The binder covered a surface where helices, strands and loops of the target meet, a largely hydrophobic patch with a few charged and polar side chains. The target was a DUF1330 domain-containing protein from Rhodobacterales, and the binder was a 121-residue nanobody.

Target sequence: MKKETKMSVLVFALTTPNPNDIEALNIYIGTTKPLLEEVGAEIIQGFEISQTIVGEALPDVVTIVRYPDRAAVDRVFESTEYHALRSIRERAFLKYQIGLVLEQPSQTELNSQPPA

Starting nanobody sequence: QVQLVESGGGVVQPGRSLRLSCAASGFTYIPYEMGWYRQAPGKQRELVARIHVLWGKTNYADSVKGRFTISRDNSKNTMYLQMNSLKPEDTAVYYCAASGRRMGGPPIVHWGQGTQVTVSS

Here is the predicted structure of the unmutated complex.
Amino acid sequence: MKKETKMSVLVFALTTPNPNDIEALNIYIGTTKPLLEEVGAEIIQGFEISQTIVGEALPDVVTIVRYPDRAAVDRVFESTEYHALRSIRERAFLKYQIGLVLEQPSQTELNSQPPA
Amino acid sequence: QVQLVESGGGVVQPGRSLRLSCAASGFTYIPYEMGWYRQAPGKQRELVARIHVLWGKTNYADSVKGRFTISRDNSKNTMYLQMNSLKPEDTAVYYCAASGRRMGGPPIVHWGQGTQVTVSS
Repeated sequence: MKKETKMSVLVFALTTPNPNDIEALNIYIGTTKPLLEEVGAEIIQGFEISQTIVGEALPDVVTIVRYPDRAAVDRVFESTEYHALRSIRERAFLKYQIGLVLEQPSQTELNSQPPA
Repeated sequence: QVQLVESGGGVVQPGRSLRLSCAASGFTYIPYEMGWYRQAPGKQRELVARIHVLWGKTNYADSVKGRFTISRDNSKNTMYLQMNSLKPEDTAVYYCAASGRRMGGPPIVHWGQGTQVTVSS
């Protein structure tokens, strides 16, 4: 059986949670966590930024999520559940940006034709 | 005013279970990490289990791995420690802690008052 080669998709979130509305943040987390799990998305890395050294102020948090494919990304961000969160998201975060990372070959694909 | 209120401590026989709860309120910063620490008589306070509020990543002391489980109820800002297969060496005062910071500010940590767990035959 031929396994279909898929390029996992990385999404990064640049966010500054609103310390004055922890309730909204908790609702956001509680709603989005199941959405990620349903499509097989996994948070693979997170950073709390301590200081901006150069440039415009960075958000407080960087979160990197791996999705199995682009369709999984679209299922989350185009879902009724995600769209219904708009007002909660605006309360929960002072800064909120989501970006896609350019797709790269998997390590398995890179190893399929080693030079030797 | 930040309040961390532990409950669920008590006296139990070895091999039994307890569940600790930590109800948290009053934050003026994002408490990105919450955790359980313990201090036995004559020993330093040590990390037992920690969970990241945003990412859900957990960390455990080696001495409790496989026996203790930390979890968090996102809807109630409540953290739990399920303690199974308790041993006499788990006897300690258990503290809930929350830590975080505002960007550009110093680290902020708050502690609960502690709840006693005693495991004895």

All structures and outcomes were computed by comparing predicted complexes, and none was measured. Residues were numbered sequentially along each chain, without an antibody scheme. Each trial was made from and compared with the parent sequence, the best design at that point.

In trial 1, I30V+E33K likely made the binder tighter than the starting design. In CDR1, Ile30 had rested against target Pro17, Pro19 and Leu25, and the shorter valine kept only the prolines. Binder Glu33 had made no stable contact, whereas lysine just reached target Glu48, possibly easing repulsion between two acids. Neither substitution was tested alone, and both entered the parent sequence.

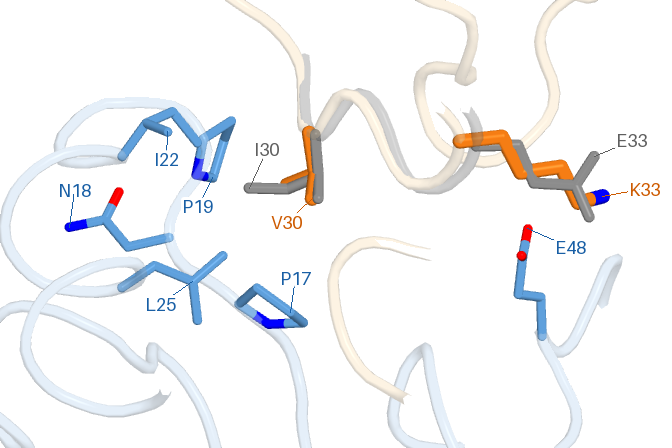
I30V+E33K near target Pro17, Pro19, Leu25 and Glu48, with old side chains in gray, new ones in orange and target residues in blue. Here and below, any dashes link polar atoms that lie close in one sampled model; some don't hold up in repeat predictions, and the text doesn't count them.

For trial 2, our calculations indicated that T28I+V30F disfavored complex formation. CDR1 residue 28 only grazed target Pro19 in either form. Phe30 added target Ile22 and Leu25 to the prolines, and binder Tyr32 and Leu54 also gained contacts, while framework Asn74 left target Ile29. The added contacts brought no benefit, perhaps because the ring shifted how the binder sat.

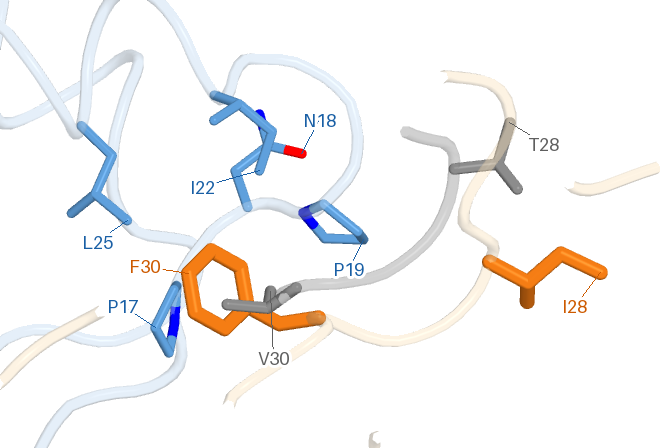
T28I+V30F beside target Pro17, Pro19, Ile22 and Leu25.

In trial 3, predicted binding with L54T+W55K worsened greatly. In CDR2, Leu54 had touched target Leu25, Ile29 and Val61, while Trp55 lay across target Ile43, Gly46, Phe47 and Val61 and hydrogen-bonded to Thr63. The variant could not be placed reliably, suggesting that a polar and charged pair was poorly suited to this nonpolar surface.

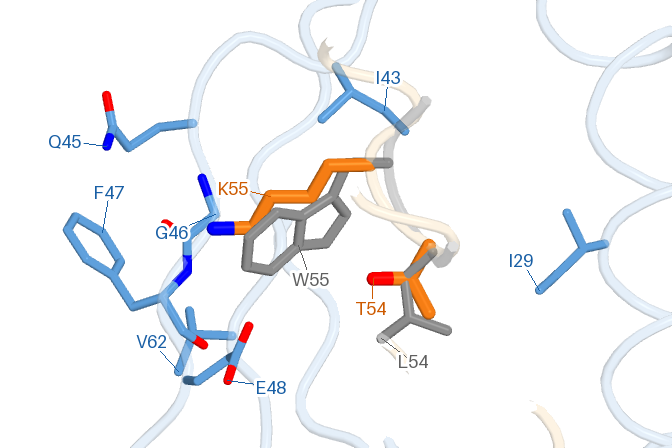
L54T+W55K laid onto the parent's pose, near target Ile29, Ile43, Gly46 and Phe47.

In trial 4, Y32R sharply weakened predicted binding. The CDR1 tyrosine had lain against target Pro17, Glu48 and Val61, and no dependable binding position emerged with arginine. A positive charge near the target's acidic residues apparently could not replace the ring's packing.

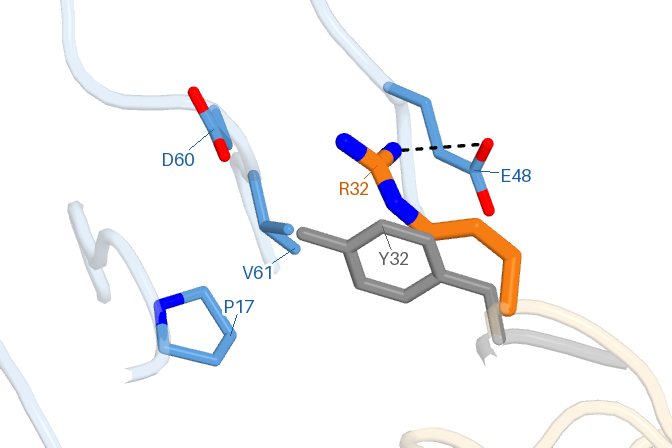
Y32R with target Pro17, Glu48, Asp60 and Val61.

In trial 5, L54F weakened modelled binding to the target. Phenylalanine kept the leucine's contacts with target Leu25, Ile29 and Val61 and added Pro17. However, binder Trp55 lost its contact with target Val61 and its hydrogen bond to Thr63, so the larger side chain may have crowded its neighbor.

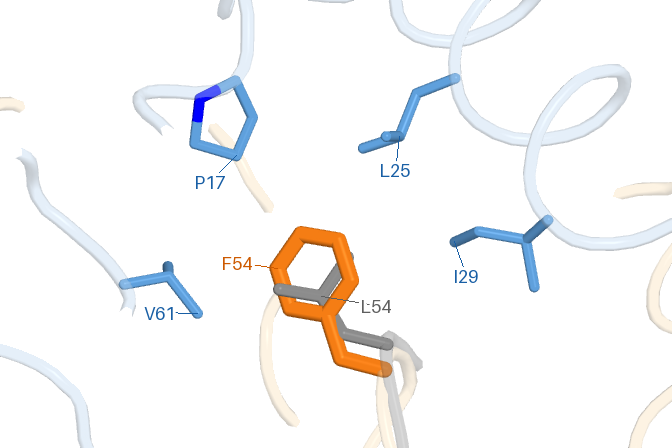
L54F among target Pro17, Leu25, Ile29 and Val61.

Given Y29R+L54R in trial 6, the binder was expected to bind much worse. Tyr29 in CDR1 had only brushed target Pro19 and Ile22, whereas Leu54 sat among target Leu25, Ile29 and Val61. The variant's position was uncertain. A charge in that hydrophobic cluster was a plausible cause, although the substitutions were not separated.

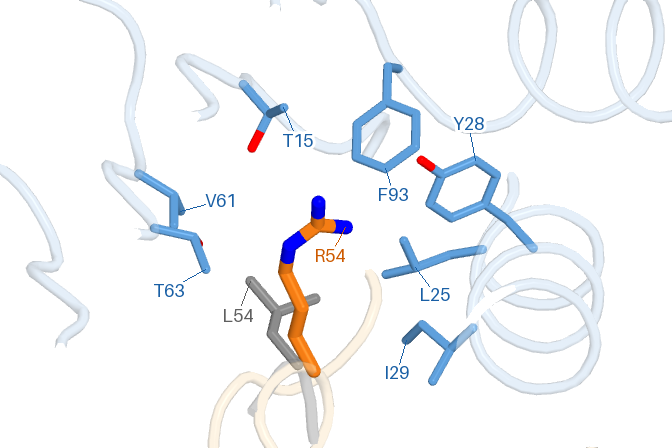
L54R superimposed on the parent's pose, near target Leu25, Tyr28, Ile29 and Val61.

In trial 7, the G56F variant was likely a tighter binder than the parent sequence. The CDR2 glycine had made no lasting contact, but phenylalanine reached target Ile29, Lys33 and Ile43. Its ring probably extended the hydrophobic interface across the helix and the adjacent strand. G56F was carried forward.

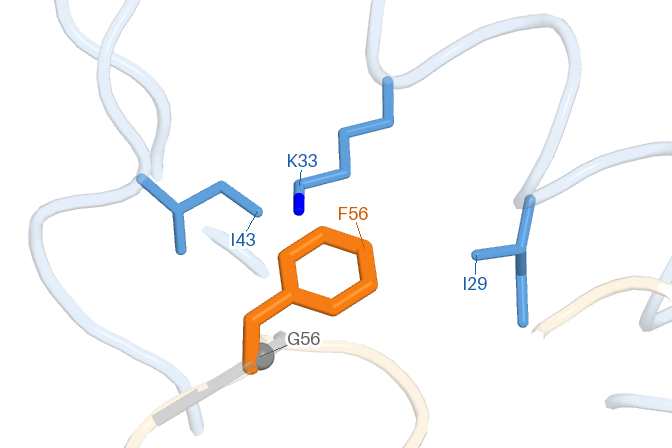
G56F with target Ile29, Lys33 and Ile43.

In trial 8, W55M+R102S was calculated to disfavor the complex. Methionine retained target Gly46 and Phe47 but lost Ile43, Val61 and Thr63, including the hydrogen bond, and binder Leu54 parted from target Leu25. In CDR3, serine gave up the arginine's marginal contact with target Pro19. Reduced coverage of the strands seemed the likelier cause.

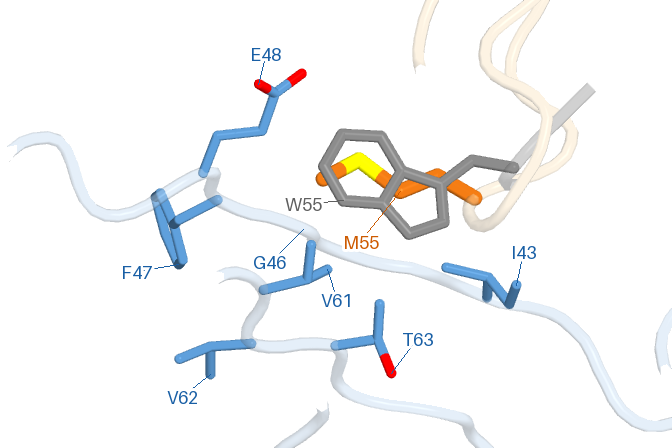
W55M against target Ile43, Gly46, Phe47, Val61 and Thr63.

In trial 9, computed binding with R101M worsened. Arg101 in CDR3 had hydrogen-bonded to the backbone of target Ile49 and Asp60. Methionine, whose side chain cannot donate such bonds, made no persistent contact, which probably explained the loss.

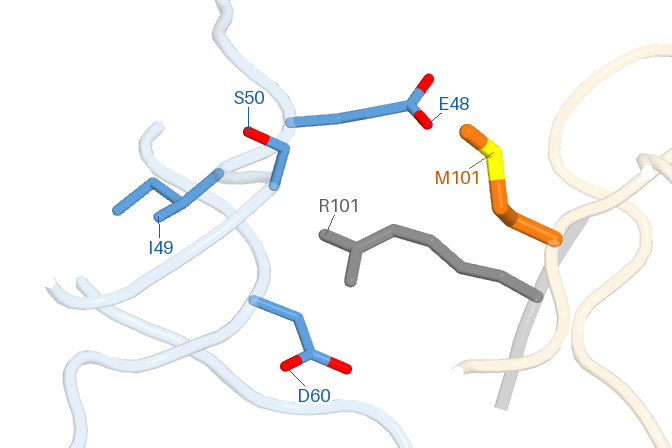
R101M near target Glu48, Ile49, Ser50 and Asp60.

In trial 10, Y32R+W55F weakened predicted binding. Arg32 formed salt bridges with target Glu48 and Asp60 but gave up the tyrosine's packing against Pro17 and Val61. Phe55 stayed on the target strands, gaining Glu48 while losing Ile43 and the Thr63 hydrogen bond. Binder Val30 gained target Ile22, and Leu54 lost target Ile29. As in trial 4, charge seemed a poor exchange for the ring at position 32.

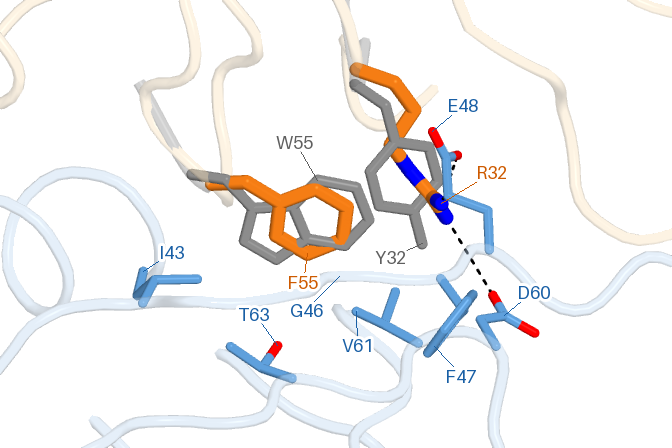
Y32R+W55F with target Phe47, Glu48, Asp60, Val61 and Thr63.

In trial 11, Y29F+V53I strengthened modelled binding to the target. Binder residue 29 still only skimmed target Pro19 and Ile22, and Ile53 in CDR2 added a faint contact with target Leu25 to the valine's with Ile29. Binder Val30, Trp55 and Arg102 gained packing against target Ile22, Glu48 and Pro19, respectively, while Leu54 lost target Leu25. The benefit may therefore have been indirect. Both substitutions joined the parent sequence.

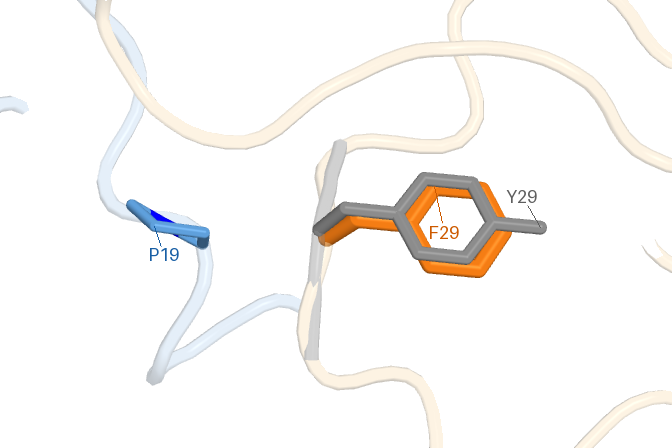
Y29F beside target Pro19.

With V30L+R102N in trial 12, the binder was expected to bind far worse. Leu30 traded target Pro19 for Leu25. Asn102 scarcely reached that proline, against which arginine had packed, and lost the hydrogen bond to target Asn20. Binder Lys33 gained a salt bridge to target Glu48 and Leu54 regained target Leu25, but these apparently did not offset the lost hold on the target loop.

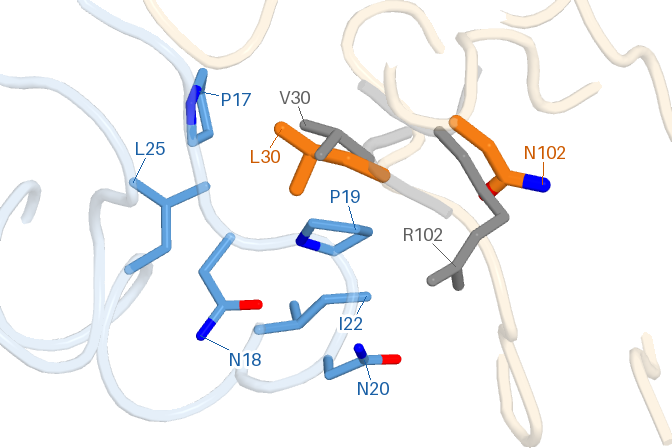
V30L+R102N around target Pro17, Pro19, Asn20 and Leu25.

In trial 13, F29R+F56Y likely left the binder much looser than the parent sequence. Tyr56 kept the phenylalanine's partners, while Arg29 replaced a glancing contact with a salt bridge to target Asp60. Binder Val30 gained target Leu25, but Arg102 and Met103 both left target Pro19, and the bond to target Asn20 disappeared. The new salt bridge may have formed at the expense of CDR3, although a cost from the tyrosine hydroxyl was not excluded.

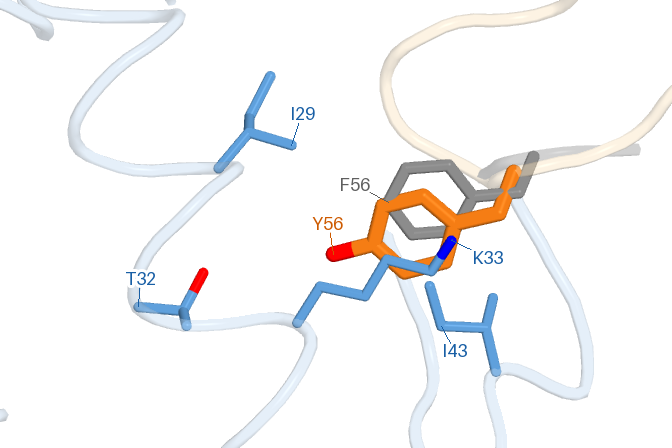
F56Y with target Ile29, Thr32, Lys33 and Ile43.

For trial 14, our calculations indicated that F29Y+W55F was roughly neutral toward complex formation. Binder residue 29 remained peripheral. Phe55 kept target Gly46, Phe47, Val61 and Thr63 but lost Ile43, Glu48 and the hydrogen bond. Binder Met103 gained target Thr16, and Gly104 lost its backbone bond to target Asp60. Aromatic packing at position 55 thus appeared to matter more than the indole's hydrogen bond. The parent sequence was retained.

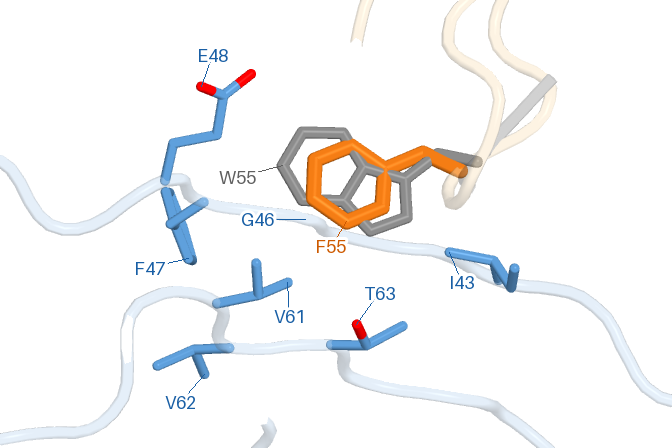
W55F over target Ile43, Gly46, Phe47, Val61 and Thr63.

In trial 15, predicted binding with P31T deteriorated markedly. Pro31 had rested on target Ile22, and the variant had no well-defined position on the target. Because proline restricts the backbone, it may also have held CDR1 in a suitable shape.

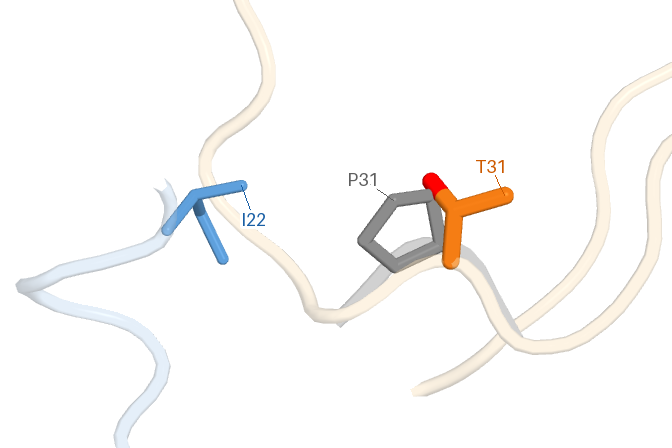
P31T next to target Ile22.

In trial 16, Y32W greatly weakened computed binding. Tryptophan touched target Pro17, Glu48 and Val61 just as tyrosine had. However, binder Arg101 lost its bond to the target Ile49 backbone, and Arg102 lost target Pro19 and Asn20, suggesting that the larger ring displaced CDR3.

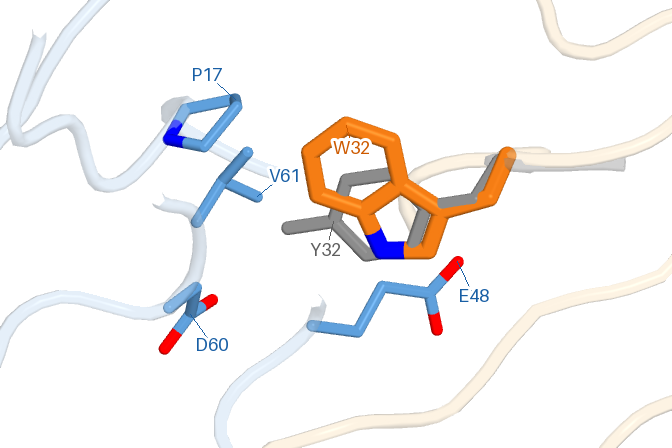
Y32W among target Pro17, Glu48, Asp60 and Val61.

The best design came from trial 11. It carried Y29F+I30V+E33K+V53I+G56F and was predicted to bind far better than the starting nanobody, with a confidently modelled interface.

Final nanobody sequence: QVQLVESGGGVVQPGRSLRLSCAASGFTFVPYKMGWYRQAPGKQRELVARIHILWFKTNYADSVKGRFTISRDNSKNTMYLQMNSLKPEDTAVYYCAASGRRMGGPPIVHWGQGTQVTVSS

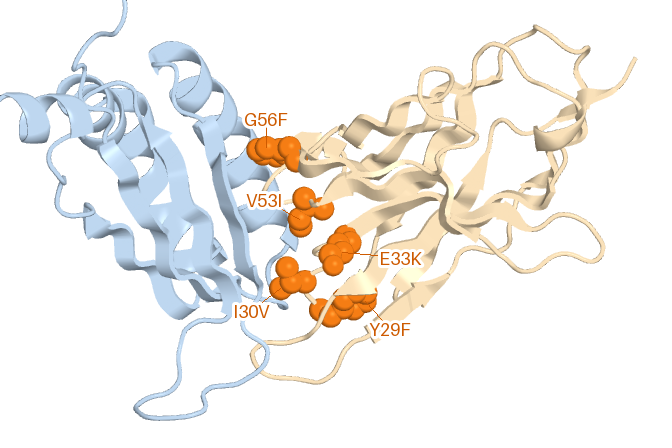
The final complex, with the target in pale blue, the binder in pale orange and side chains that differ from the start as orange spheres.

Overall, the predictions favored a hydrophobic CDR2 spanning the target's helix and strands: leucine at 54, an aromatic ring at 55 and phenylalanine at 56. In CDR1, they favored a compact valine at 30, proline at 31 and tyrosine at 32, together covering target Pro17, Pro19, Ile22 and Val61. In CDR3, they favored Arg101 near target Ile49 and Asp60, and Arg102 on target Pro19 and Asn20, although positions 30 and 102 were only varied in pairs with other substitutions. Hydrogen bonds from binder His52 to target Glu48 and from binder Arg72 to target Asn26 were present but untested. The predictions disfavored polar or charged residues in the hydrophobic part of CDR2, extra bulk at 30, 32 or 54, and salt bridges gained at the cost of existing packing.